# Reading the interface of a minibinder for a DUF6919 protein

The target is a DUF6919 domain-containing protein from Streptomyces, possibly represented here by a single domain.

Target sequence: MPRSTARTWSAARTLSDLGELTAQWLEGSLATLPGGAYRGGPDEETGPLVPVLAALNRSGFVTLQSQPGYDGPAFDGRRWRQRAAVMCLTGAAGLQQLTRTAESAGLLLAAHRADRPGPVRDILVTTWGGNGHTGFGGRLRKSPIRREYAGCHRDAVRAAQDAHQVTVVDPCWGRDTLLWPELVRLLAAVPN

Its site includes a helical patch (Ser143, Pro144, Arg147, Glu148), with Leu140 and Arg141 just before it. The target also offers a loop from Leu33 to Tyr38, the strand residues Leu64 and Gln65, and an aromatic group of Phe75, Trp128 and His133.

Starting minibinder, 85 residues: MRSLMEVLREYGARDGEYISARQWRPNFIDFYSERSGRYVFLELEEYPRLYEVVRDFLRGRRIPSEEEARELLEALREIERRLRR

Modelled complex:
């Protein structure tokens, strides 16, 4: 990780600071994520999601994982289907807002804390050739979170470890037209 | 098509040894071992080739070979062994 980028991440103290830097990384104005050798930007499929993800990150929803809805071929020609999904770290107010949005829009929601019991895998979000492949929404313990934010100030790591872990999934396979507009609506209602 | 965990079991992993793999950010892939109750981290910096094999499999771009699966299982066991010391 370049020295100037390392100094930027080490200065983060709060969940809000982590969100701002994550948004900058998504947008390409910050070269790397913290704590690792990965030097690229977001995955190609994330490109269309960058505006909504950056806005979430700047509004108290630090995103860790996302994917668009998709239904089409995999590299081997078999059917690859994705549910649109996002996982974030947020405070109690953010959890409440996401819960209301999910209930009103018919989305699936899983919420966890790192120090509480919960499943490692929760909601299936990808199938390959008709078989379950990956899921979102399992609980992260404190050690994966510390590993992700290695090099950040311990206050930032603790804020991330203490956050609510909230996953929202559009249950309709392949649909990419509901989740993201609903999140935009949520952000328009969030006071700054 | 078999999950990564089913492939690992075919090449010698015990039931519950590694029951999930998750890439939620690009620095590492975490594996959960039900047998030990621990996360095992396959880090890009330490195991760049195996990291790419698993990442590409999770993204539907690759199916690991028998040799890659055996190497992955051996690496995960070594990482886990270090955690218990």
């Amino acid at each position: 990780m370049p020295r100037s980028t390392a100094r930027t991440w080490s200065a983060a103290r709060t969940l809000s600071d982590l969100g701002e830097l994550t948004a900058q990384w998504l947008e390409g104005s910050l070269a790397t994520l913290p704590g690792g050798a990965y030097r690229g930007g977001p995955d190609e499929e994330t490109g269309p999601l960058v505006p909504v993800l950056a806005a979430l990150n700047r509004s108290g929803f630090v995103t860790l994982q996302s994917q668009p809805g998709y239904d089409g071929p995999a590299f081997d020609g078999r059917r690859w289907r994705q549910r649109a999904a996002v996982m974030c770290l947020t405070g109690a107010a953010g959890l409440q807002q996401l819960t209301r949005t999910a209930e009103s829009a018919g989305l699936l929601l899983a919420a966890h804390r790192a120090d509480r019991p919960g499943p490692v895998r929760d909601i299936l979000v990808t199938t390959w050739g008709g078989n379950g492949h990956t899921g979102f929404g399992g609980r992260l313990r404190k050690s994966p979170i510390r590993r992700e934010y290695a090099g950040c100030h311990r206050d930032a790591v603790r804020a991330a470890q203490d956050a609510h872990q909230v996953t929202v999934v559009d249950p309709c396979w392949g649909r990419d037209t509901l989740l993201w507009p609903e999140l935009v609506r949520l952000l328009a209602a969030v006071p700054n | 098509m078999r999950s990564l965990m089913e492939v690992l079991r075919e090449y010698g992993a015990r039931d519950g040894e590694y029951i999930s793999a998750r890439q939620w950010r690009p620095n590492f892939i975490d594996f959960y071992s039900e047998r030990s109750g621990r996360y095992v981290f396959l880090e890009l910096e330490e195991y760049p080739r195996l990291y790419e094999v698993v990442r590409d499999f999770l993204r539907g771009r690759r199916i690991p070979s028998e040799e890659e699966a055996r190497e992955l299982l051996e690496a995960l066991r070594e990482i886990e062994r270090r955690l218990r010391r």

All structures and outcomes here come from computer prediction, and none has been checked by experiment. Each step edits the current lead, the best binder so far, and edits carry forward only where stated. Edited positions belong to the binder, and the residues they touch belong to the target.

## The helical patch and the aromatic group

Step 1. Binder Glu43 forms a salt bridge with target Arg147, and binder Arg59 forms one with target Asp43. What follows from p.Glu43Ser and p.Arg59Pro?

Prediction: The modelled interaction gets far weaker, and the binder cannot be placed reliably. Both charge pairs are removed and proline may disturb the binder's helix, so either edit could be responsible.

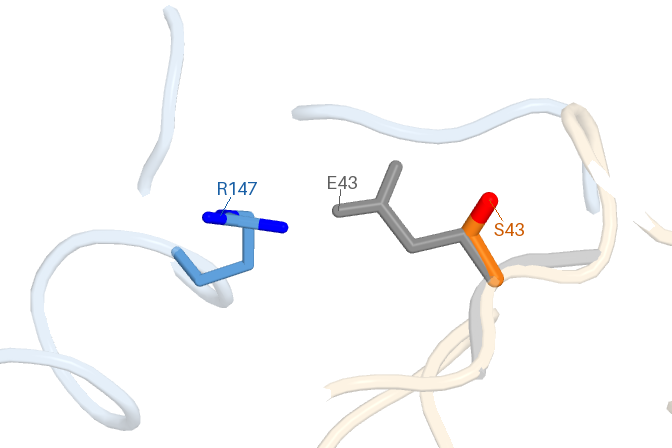
The edit p.Glu43Ser is overlaid on the earlier pose beside target Arg147, with the old side chain gray, the new one orange and the target blue. The close-ups each come from a single predicted structure, whose polar contacts are dashed; the discussion ignores those that don't recur across predictions.

Step 2. Binder Met1, Phe57 and Ile63 all touch target Trp128, and also Arg78, His133 and Phe75, respectively. How do p.Met1Val, p.Phe57Leu and p.Ile63Tyr fare?

Prediction: They are predicted to diminish binding. Those contacts persist and Tyr63 hydrogen-bonds to target Asp76, but position 1 loses a backbone hydrogen bond to target Asn131. Binder Trp24 and Arg25 also lose packing against the helical patch, which may contribute.

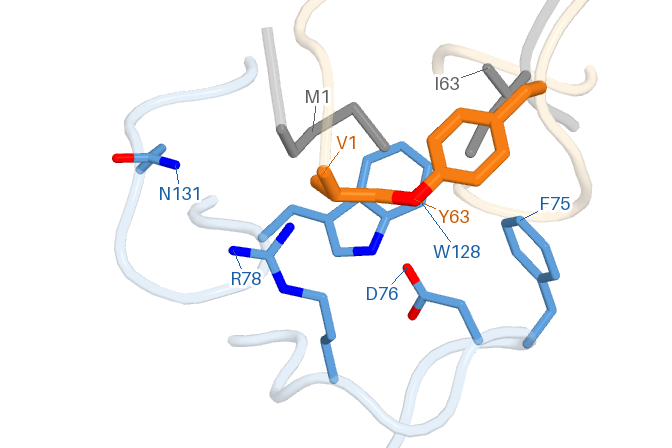
The edits p.Met1Val and p.Ile63Tyr appear with target Phe75, Asp76, Arg78, Trp128 and Asn131.

Step 3. Binder strand residue Phe28 rests against target Pro144, Arg147 and Glu148, while loop residue Arg61 grazes Phe75. What do p.Phe28Met and p.Arg61Asp do?

Prediction: Computed binding falls sharply, leaving no trustworthy pose. Flexible methionine may fit the patch less well, though the charge reversal could also matter.

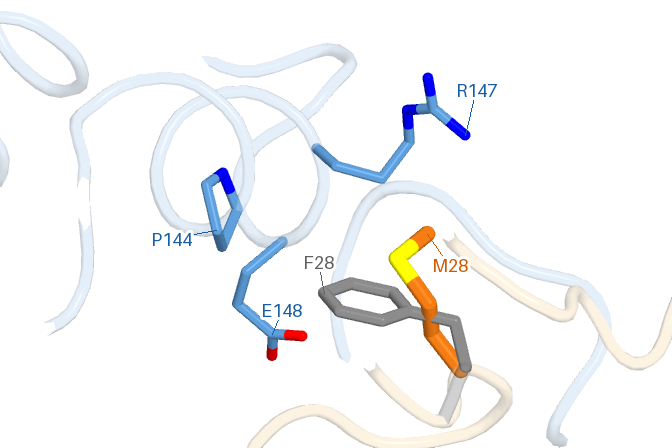
Overlaid on the earlier pose, p.Phe28Met faces target Pro144, Arg147 and Glu148.

## The Leu33 to Tyr38 loop and its neighbors

Step 4. Binder Arg25 pairs with target Glu148 and touches Leu33 and Leu64. Binder Leu44 meets Ala37 and Tyr38, and Ser20 skims Val120 and Arg121. What comes of p.Ser20Asp, p.Arg25Ala and p.Leu44Tyr?

Prediction: The modelled interaction gets much weaker, with no dependable placement. Alanine cannot keep the salt bridge, but its effect is not separable from the other edits.

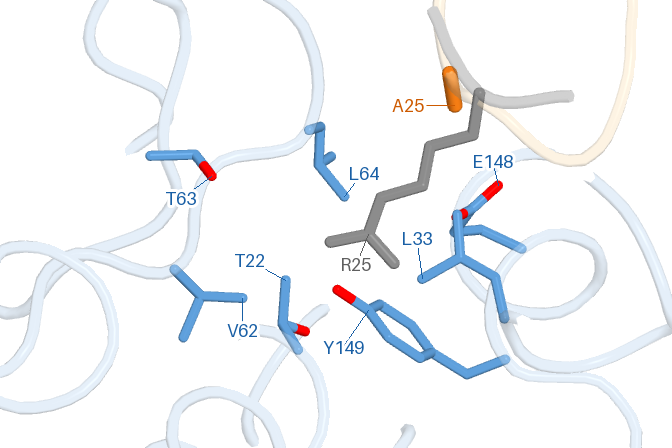
The edit p.Arg25Ala is shown among target Leu33, Thr63, Leu64 and Glu148.

Step 5. Binder loop residue Asn27 hydrogen-bonds to the backbone of target Pro34 and touches Gly36, while binder Arg59 pairs with Asp43. What happens with p.Asn27Gly and p.Arg59Ser?

Prediction: The pair is predicted to diminish binding greatly, and the pose becomes uncertain. As in step 1, losing the charge at position 59 is a possible cause, and glycine may also loosen its loop.

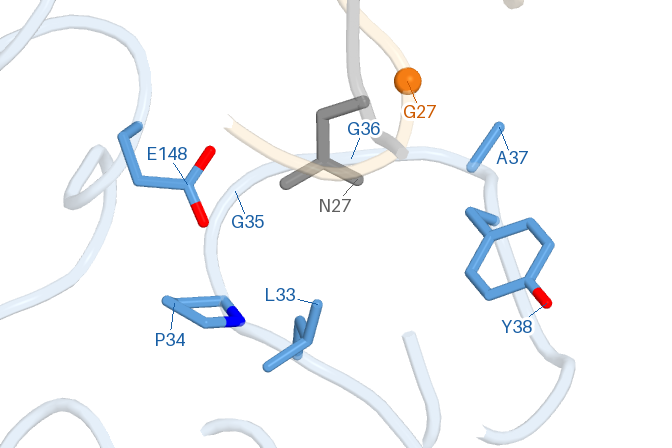
On the earlier pose, p.Asn27Gly is drawn beside target Leu33 through Tyr38.

Step 6. On one binder strand, Tyr39 touches target Arg141 and Pro144, and Glu43 pairs with Arg147. Binder Arg61 brushes Phe75. How do p.Tyr39Met, p.Glu43Asp and p.Arg61Met perform?

Prediction: Expected binding is far weaker, and no reliable arrangement emerges. Aspartate keeps the charge but is one carbon shorter, so reach may matter, although the methionines remain suspects.

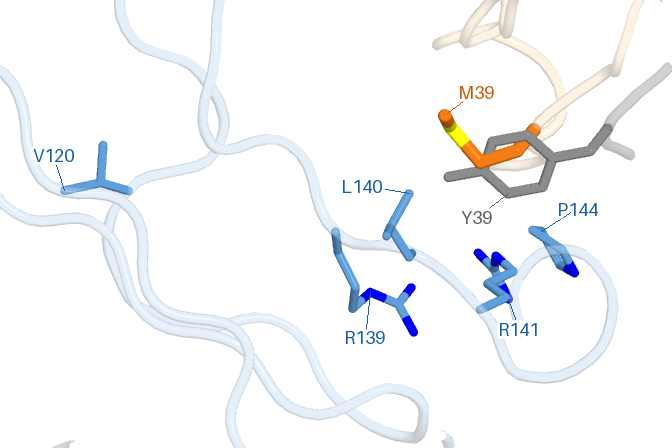
The edit p.Tyr39Met appears near target Leu140, Arg141 and Pro144.

Step 7. Binder Phe41 lies against target Pro144 and Arg147, and binder loop residue Leu44 against Ala37 and Tyr38. What is the effect of p.Phe41Tyr and p.Leu44Arg?

Prediction: They are predicted to boost binding, and both enter the current lead. Tyr41 keeps the same partners, while Arg44 touches target Ala37 and hydrogen-bonds to the Gly35 backbone. The pose shifts: binder Arg22 gains a backbone bond with target Gly135, and binder Trp24 trades packing for a hydrogen bond to Tyr38. These polar contacts may explain the gain.

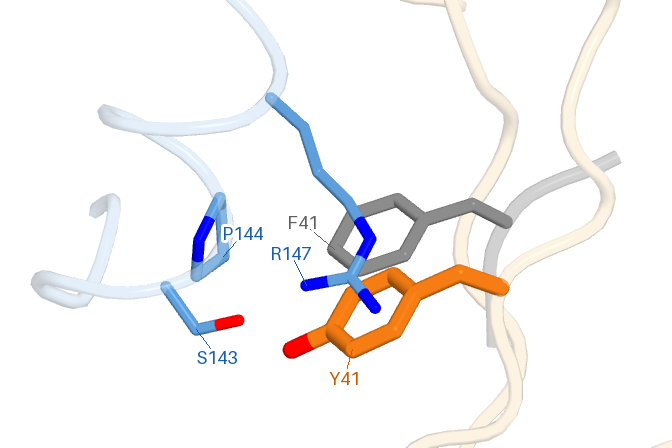
The edit p.Phe41Tyr is shown with target Ser143, Pro144 and Arg147.

## Around target Leu64 and Gln65

Step 8. Binder Arg25 now hydrogen-bonds to target Leu64 and Gln65 and pairs with Glu148. Binder Phe28 touches Pro144 and Arg147, and Arg62 skims Phe75 and Trp128. What do p.Arg25Pro, p.Phe28Leu and p.Arg62Lys bring?

Prediction: Modelled binding is essentially unchanged, so the current lead stays. Pro25 touches target Gln65, Leu28 meets Pro144 and Glu148, and Lys62 remains peripheral. The salt bridge appears dispensable here, perhaps because binder Trp24 gains packing against target Met87 and Gly138.

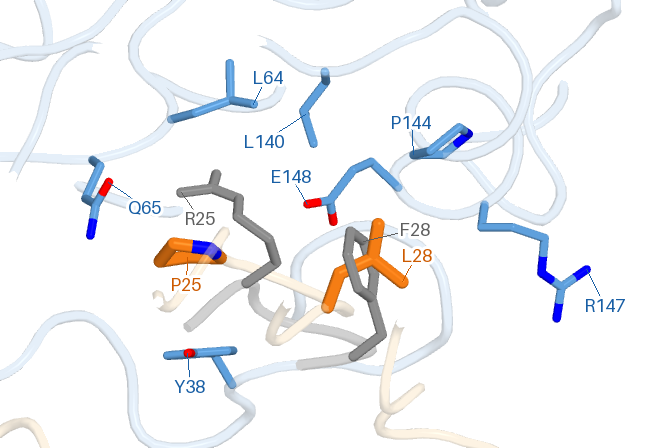
The edits p.Arg25Pro and p.Phe28Leu appear with target Leu64, Gln65, Pro144 and Glu148.

Step 9. Binder Gln23 touches target Gln65, Arg44 bonds to the Gly35 backbone, and Phe57 rests on Trp128 and His133. What results from p.Gln23Arg, p.Arg44Pro and p.Phe57Tyr?

Prediction: The modelled interaction gets far weaker. In a shifted pose, Arg23 pairs with target Glu148 and Tyr57 keeps the old contacts, but Pro44 has no lasting partner. Losing that hold on the target loop may outweigh the new salt bridge.

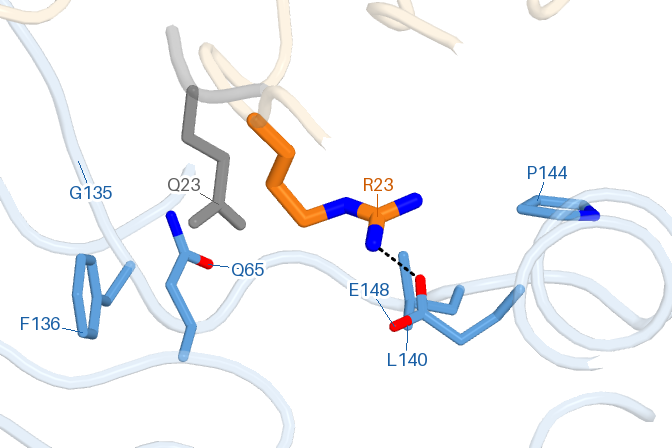
The edit p.Gln23Arg is drawn among target Gln65, Leu140 and Glu148.

Step 10. Binder Asn27 and Arg44 bond to the backbone of the target loop, and binder Phe28 touches Pro144 and Arg147. How do p.Asn27Gly, p.Phe28Tyr and p.Arg44Val compare?

Prediction: A large loss of binding is predicted. The pose moves and Tyr28 hydrogen-bonds to target Glu148, but Gly27 only grazes Tyr38 and Val44 makes no consistent contact. A looser grip on the loop is again plausible.

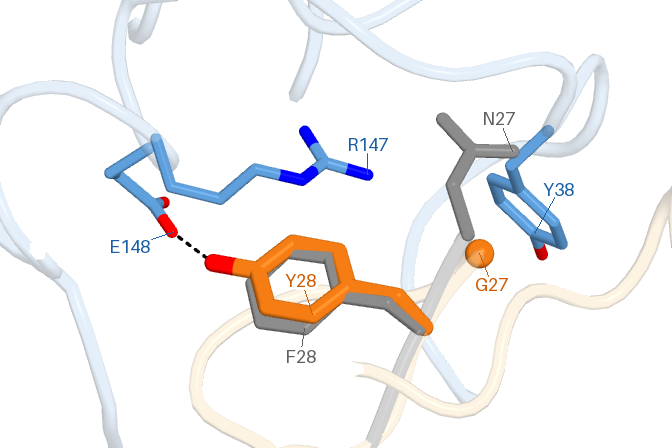
With the old binder overlaid on the new pose, p.Asn27Gly and p.Phe28Tyr appear by target Tyr38, Arg147 and Glu148.

Step 11. Binder Gln23, Glu43 and Arg44 engage target Gln65, Arg147 and Gly35, respectively. What follows from p.Gln23Arg, p.Glu43Asp and p.Arg44Pro?

Prediction: Computed binding drops steeply, with no credible pose. Two edits recur from step 9, so the shorter acid cannot be singled out.

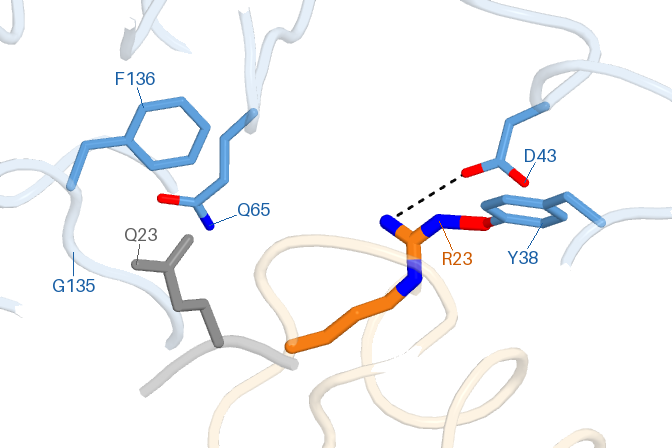
The edit p.Gln23Arg is shown near target Tyr38, Gln65 and Gly135.

Step 12. Binder Arg22 pairs with target Asp122 and contacts Thr134 and Gly135. Binder Gln23 touches Gln65, and Tyr41 meets Pro144 and Arg147. What do p.Arg22Gly, p.Gln23Phe and p.Tyr41Phe do?

Prediction: The modelled interaction gets stronger, and all three join the current lead. In a shifted pose, Phe23 nestles against target Leu64, Gln65, Leu140 and Pro144, Gly22 skims Gln65, and the restored Phe41 keeps its partners. A ring probably suits this largely nonpolar surface better than glutamine, though no variant isolates it.

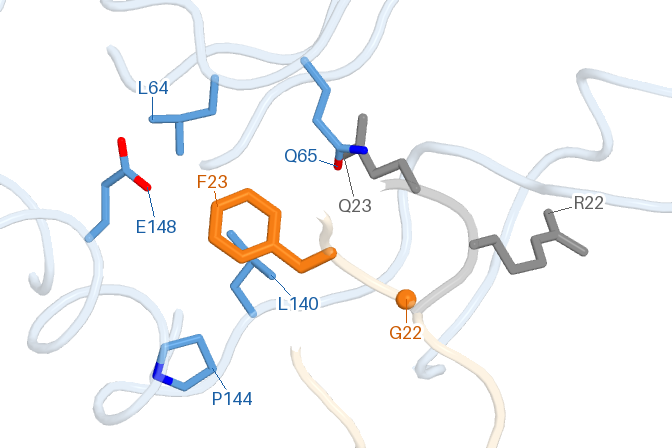
The edits p.Gln23Phe and p.Arg22Gly appear by target Leu64, Gln65, Leu140 and Pro144, with the old binder overlaid on the new pose.

## Target Phe75, Trp128 and His133

Step 13. Binder Gly60 shares a backbone hydrogen bond with target Phe75, Ile63 touches Phe75 and Trp128, and Glu43 pairs with Arg147. How do p.Glu43Asp, p.Gly60Ser and p.Ile63Arg fare?

Prediction: They are predicted to diminish binding severely, leaving the placement unresolved. Possible causes include the shorter acid, reduced backbone freedom at position 60 and a charge replacing nonpolar packing.

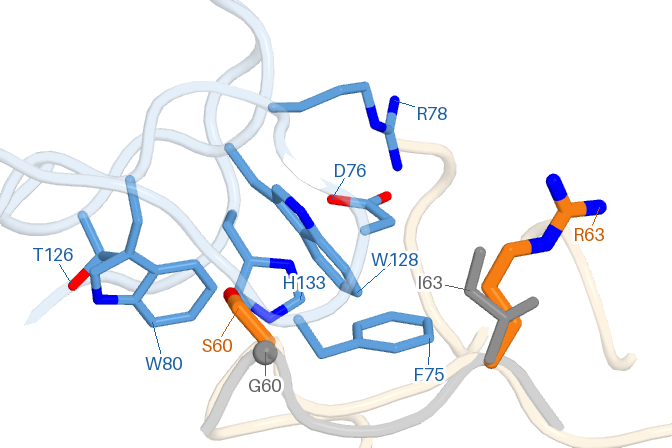
Overlaid on the earlier pose, p.Ile63Arg and p.Gly60Ser lie near target Phe75, Trp80 and Trp128.

Step 14. In the binder's loops, Arg44 now touches target Tyr38, Gly60 bonds to Phe75, and Arg62 brushes Phe75 and Trp128. What comes of p.Arg44Leu, p.Gly60Phe and p.Arg62Leu?

Prediction: Modelled binding is much weaker, without a reliable pose. Together with step 13, this suggests that position 60 may need glycine's small size or flexibility.

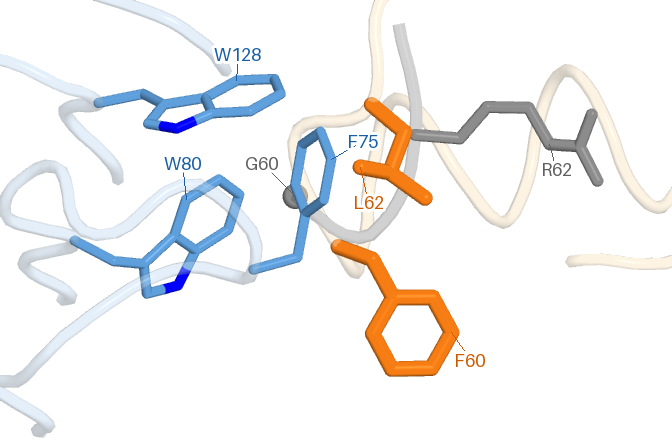
On the earlier pose, p.Gly60Phe and p.Arg62Leu are drawn with target Phe75, Trp80 and Trp128.

Step 15. Binder Pro26 sits against target Trp25, Leu33 and Tyr38, and binder Phe28 against Arg147 and Glu148. The binder's Leu58 backbone bonds to His133. What happens with p.Pro26Gln, p.Phe28Gln and p.Leu58Asn?

Prediction: The modelled interaction gets far weaker, and its geometry is uncertain. Polar amides replace nonpolar side chains, probably costing packing at the interface or within the binder.

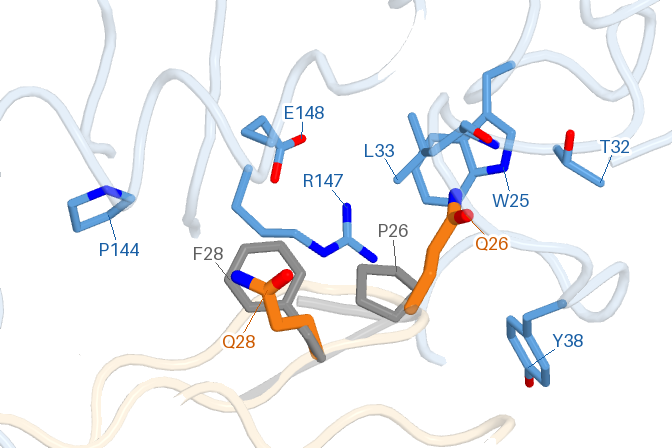
The edits p.Pro26Gln and p.Phe28Gln are overlaid on the earlier pose near target Trp25, Tyr38, Arg147 and Glu148.

## Target Arg141 to Glu148 and the flanking contacts

Step 16. Binder Tyr39 lies against target Arg141 and Pro144, while binder Ser20 and Trp24 only graze Arg121 and Gln65, respectively. What is the effect of p.Ser20Tyr, p.Trp24Asp and p.Tyr39Asp?

Prediction: The set is predicted to boost binding and passes into the current lead. Asp39 forms a salt bridge with target Arg141 and touches Ser143 and Pro144, while Tyr20 and Asp24 make only marginal contact. The new charge pair is the likeliest explanation, although the edits are not tested separately.

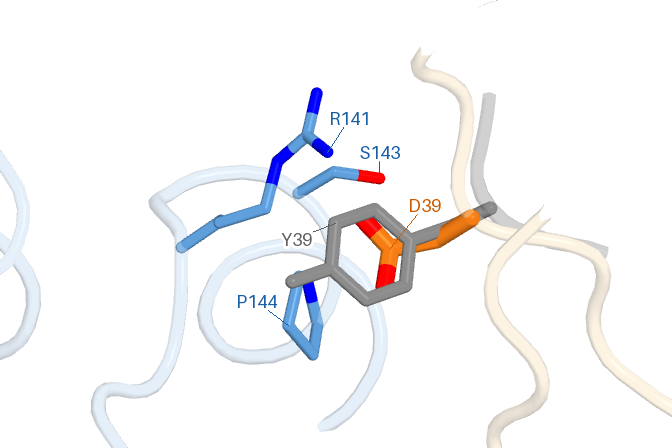
The edit p.Tyr39Asp is shown with target Arg141, Ser143 and Pro144.

Step 17. Binder Pro26 touches target Trp25, Leu33 and Tyr38, Phe28 touches Arg147 and Glu148, and Arg44 meets Tyr38. How do p.Pro26Arg, p.Phe28Tyr and p.Arg44Leu perform?

Prediction: The modelled interaction gets weaker. Arg26 pairs with target Asp43, Tyr28 hydrogen-bonds to Glu148, and Leu44 still touches Tyr38. However, position 26 leaves target Leu33 and binder Phe23 leaves Pro144, so the added polar contacts may not repay the lost packing.

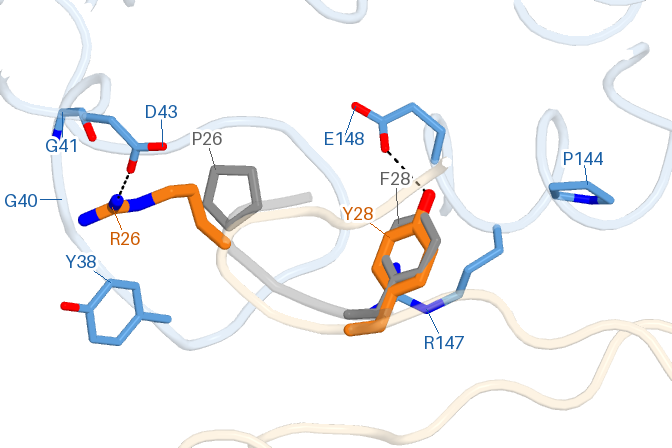
The edits p.Pro26Arg and p.Phe28Tyr appear with target Tyr38, Asp43, Arg147 and Glu148.

Step 18. Binder Arg25 and Glu43 pair with target Glu148 and Arg147, respectively, and the binder's Leu58 backbone bonds to His133. What results from p.Arg25Asn, p.Glu43Leu and p.Leu58Phe?

Prediction: Expected binding falls greatly, and no dependable pose remains. Neither salt bridge can form. Since step 8 tolerates replacing Arg25, losing Glu43 may matter more, though the bulkier Phe58 could contribute.

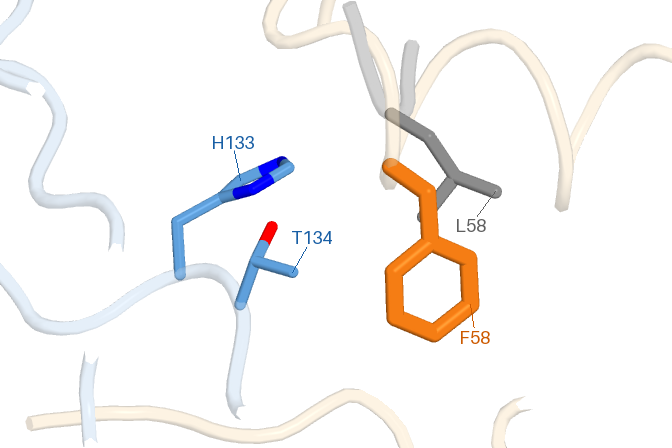
The edit p.Leu58Phe is drawn beside target His133 and Thr134.

## The whole interface

The best design is the current lead from step 16, with far stronger predicted binding than the start. It carries p.Ser20Tyr, p.Arg22Gly, p.Gln23Phe, p.Trp24Asp, p.Tyr39Asp and p.Leu44Arg, and its interface is modelled with confidence.

Final sequence: MRSLMEVLREYGARDGEYIYAGFDRPNFIDFYSERSGRDVFLEREEYPRLYEVVRDFLRGRRIPSEEEARELLEALREIERRLRR

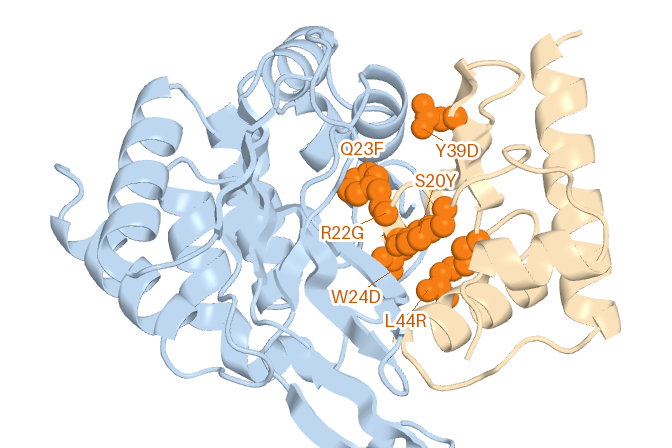
The final complex shows the target in pale blue and the binder in pale orange, with side chains that differ from the start as orange spheres.

Because every step combines edits, preferences at single positions remain inferences. The predictions favor nonpolar packing by the binder: Phe23 against target Leu64 and Leu140, Pro26 against Trp25, Leu33 and Tyr38, and Phe28 and Phe41 on the helical patch. Binder Phe57 and Ile63 cover the aromatic group.

Around this packing, they favor matched charges, with binder Asp39 facing target Arg141, Glu43 facing Arg147, and Arg59 facing Asp43. Binder Arg25 pairs with target Glu148 but is replaceable in at least one setting. They also favor binder Asn27 and Arg44, whose polar side chains reach the target loop, and Gly60 for a backbone bond to target Phe75.

The predictions argue against shortening or neutralizing binder Glu43, removing the charge of Arg59, enlarging Gly60, or placing glycine at 27 or proline or valine at 44. They also caution against trading established packing for extra hydrogen bonds or salt bridges.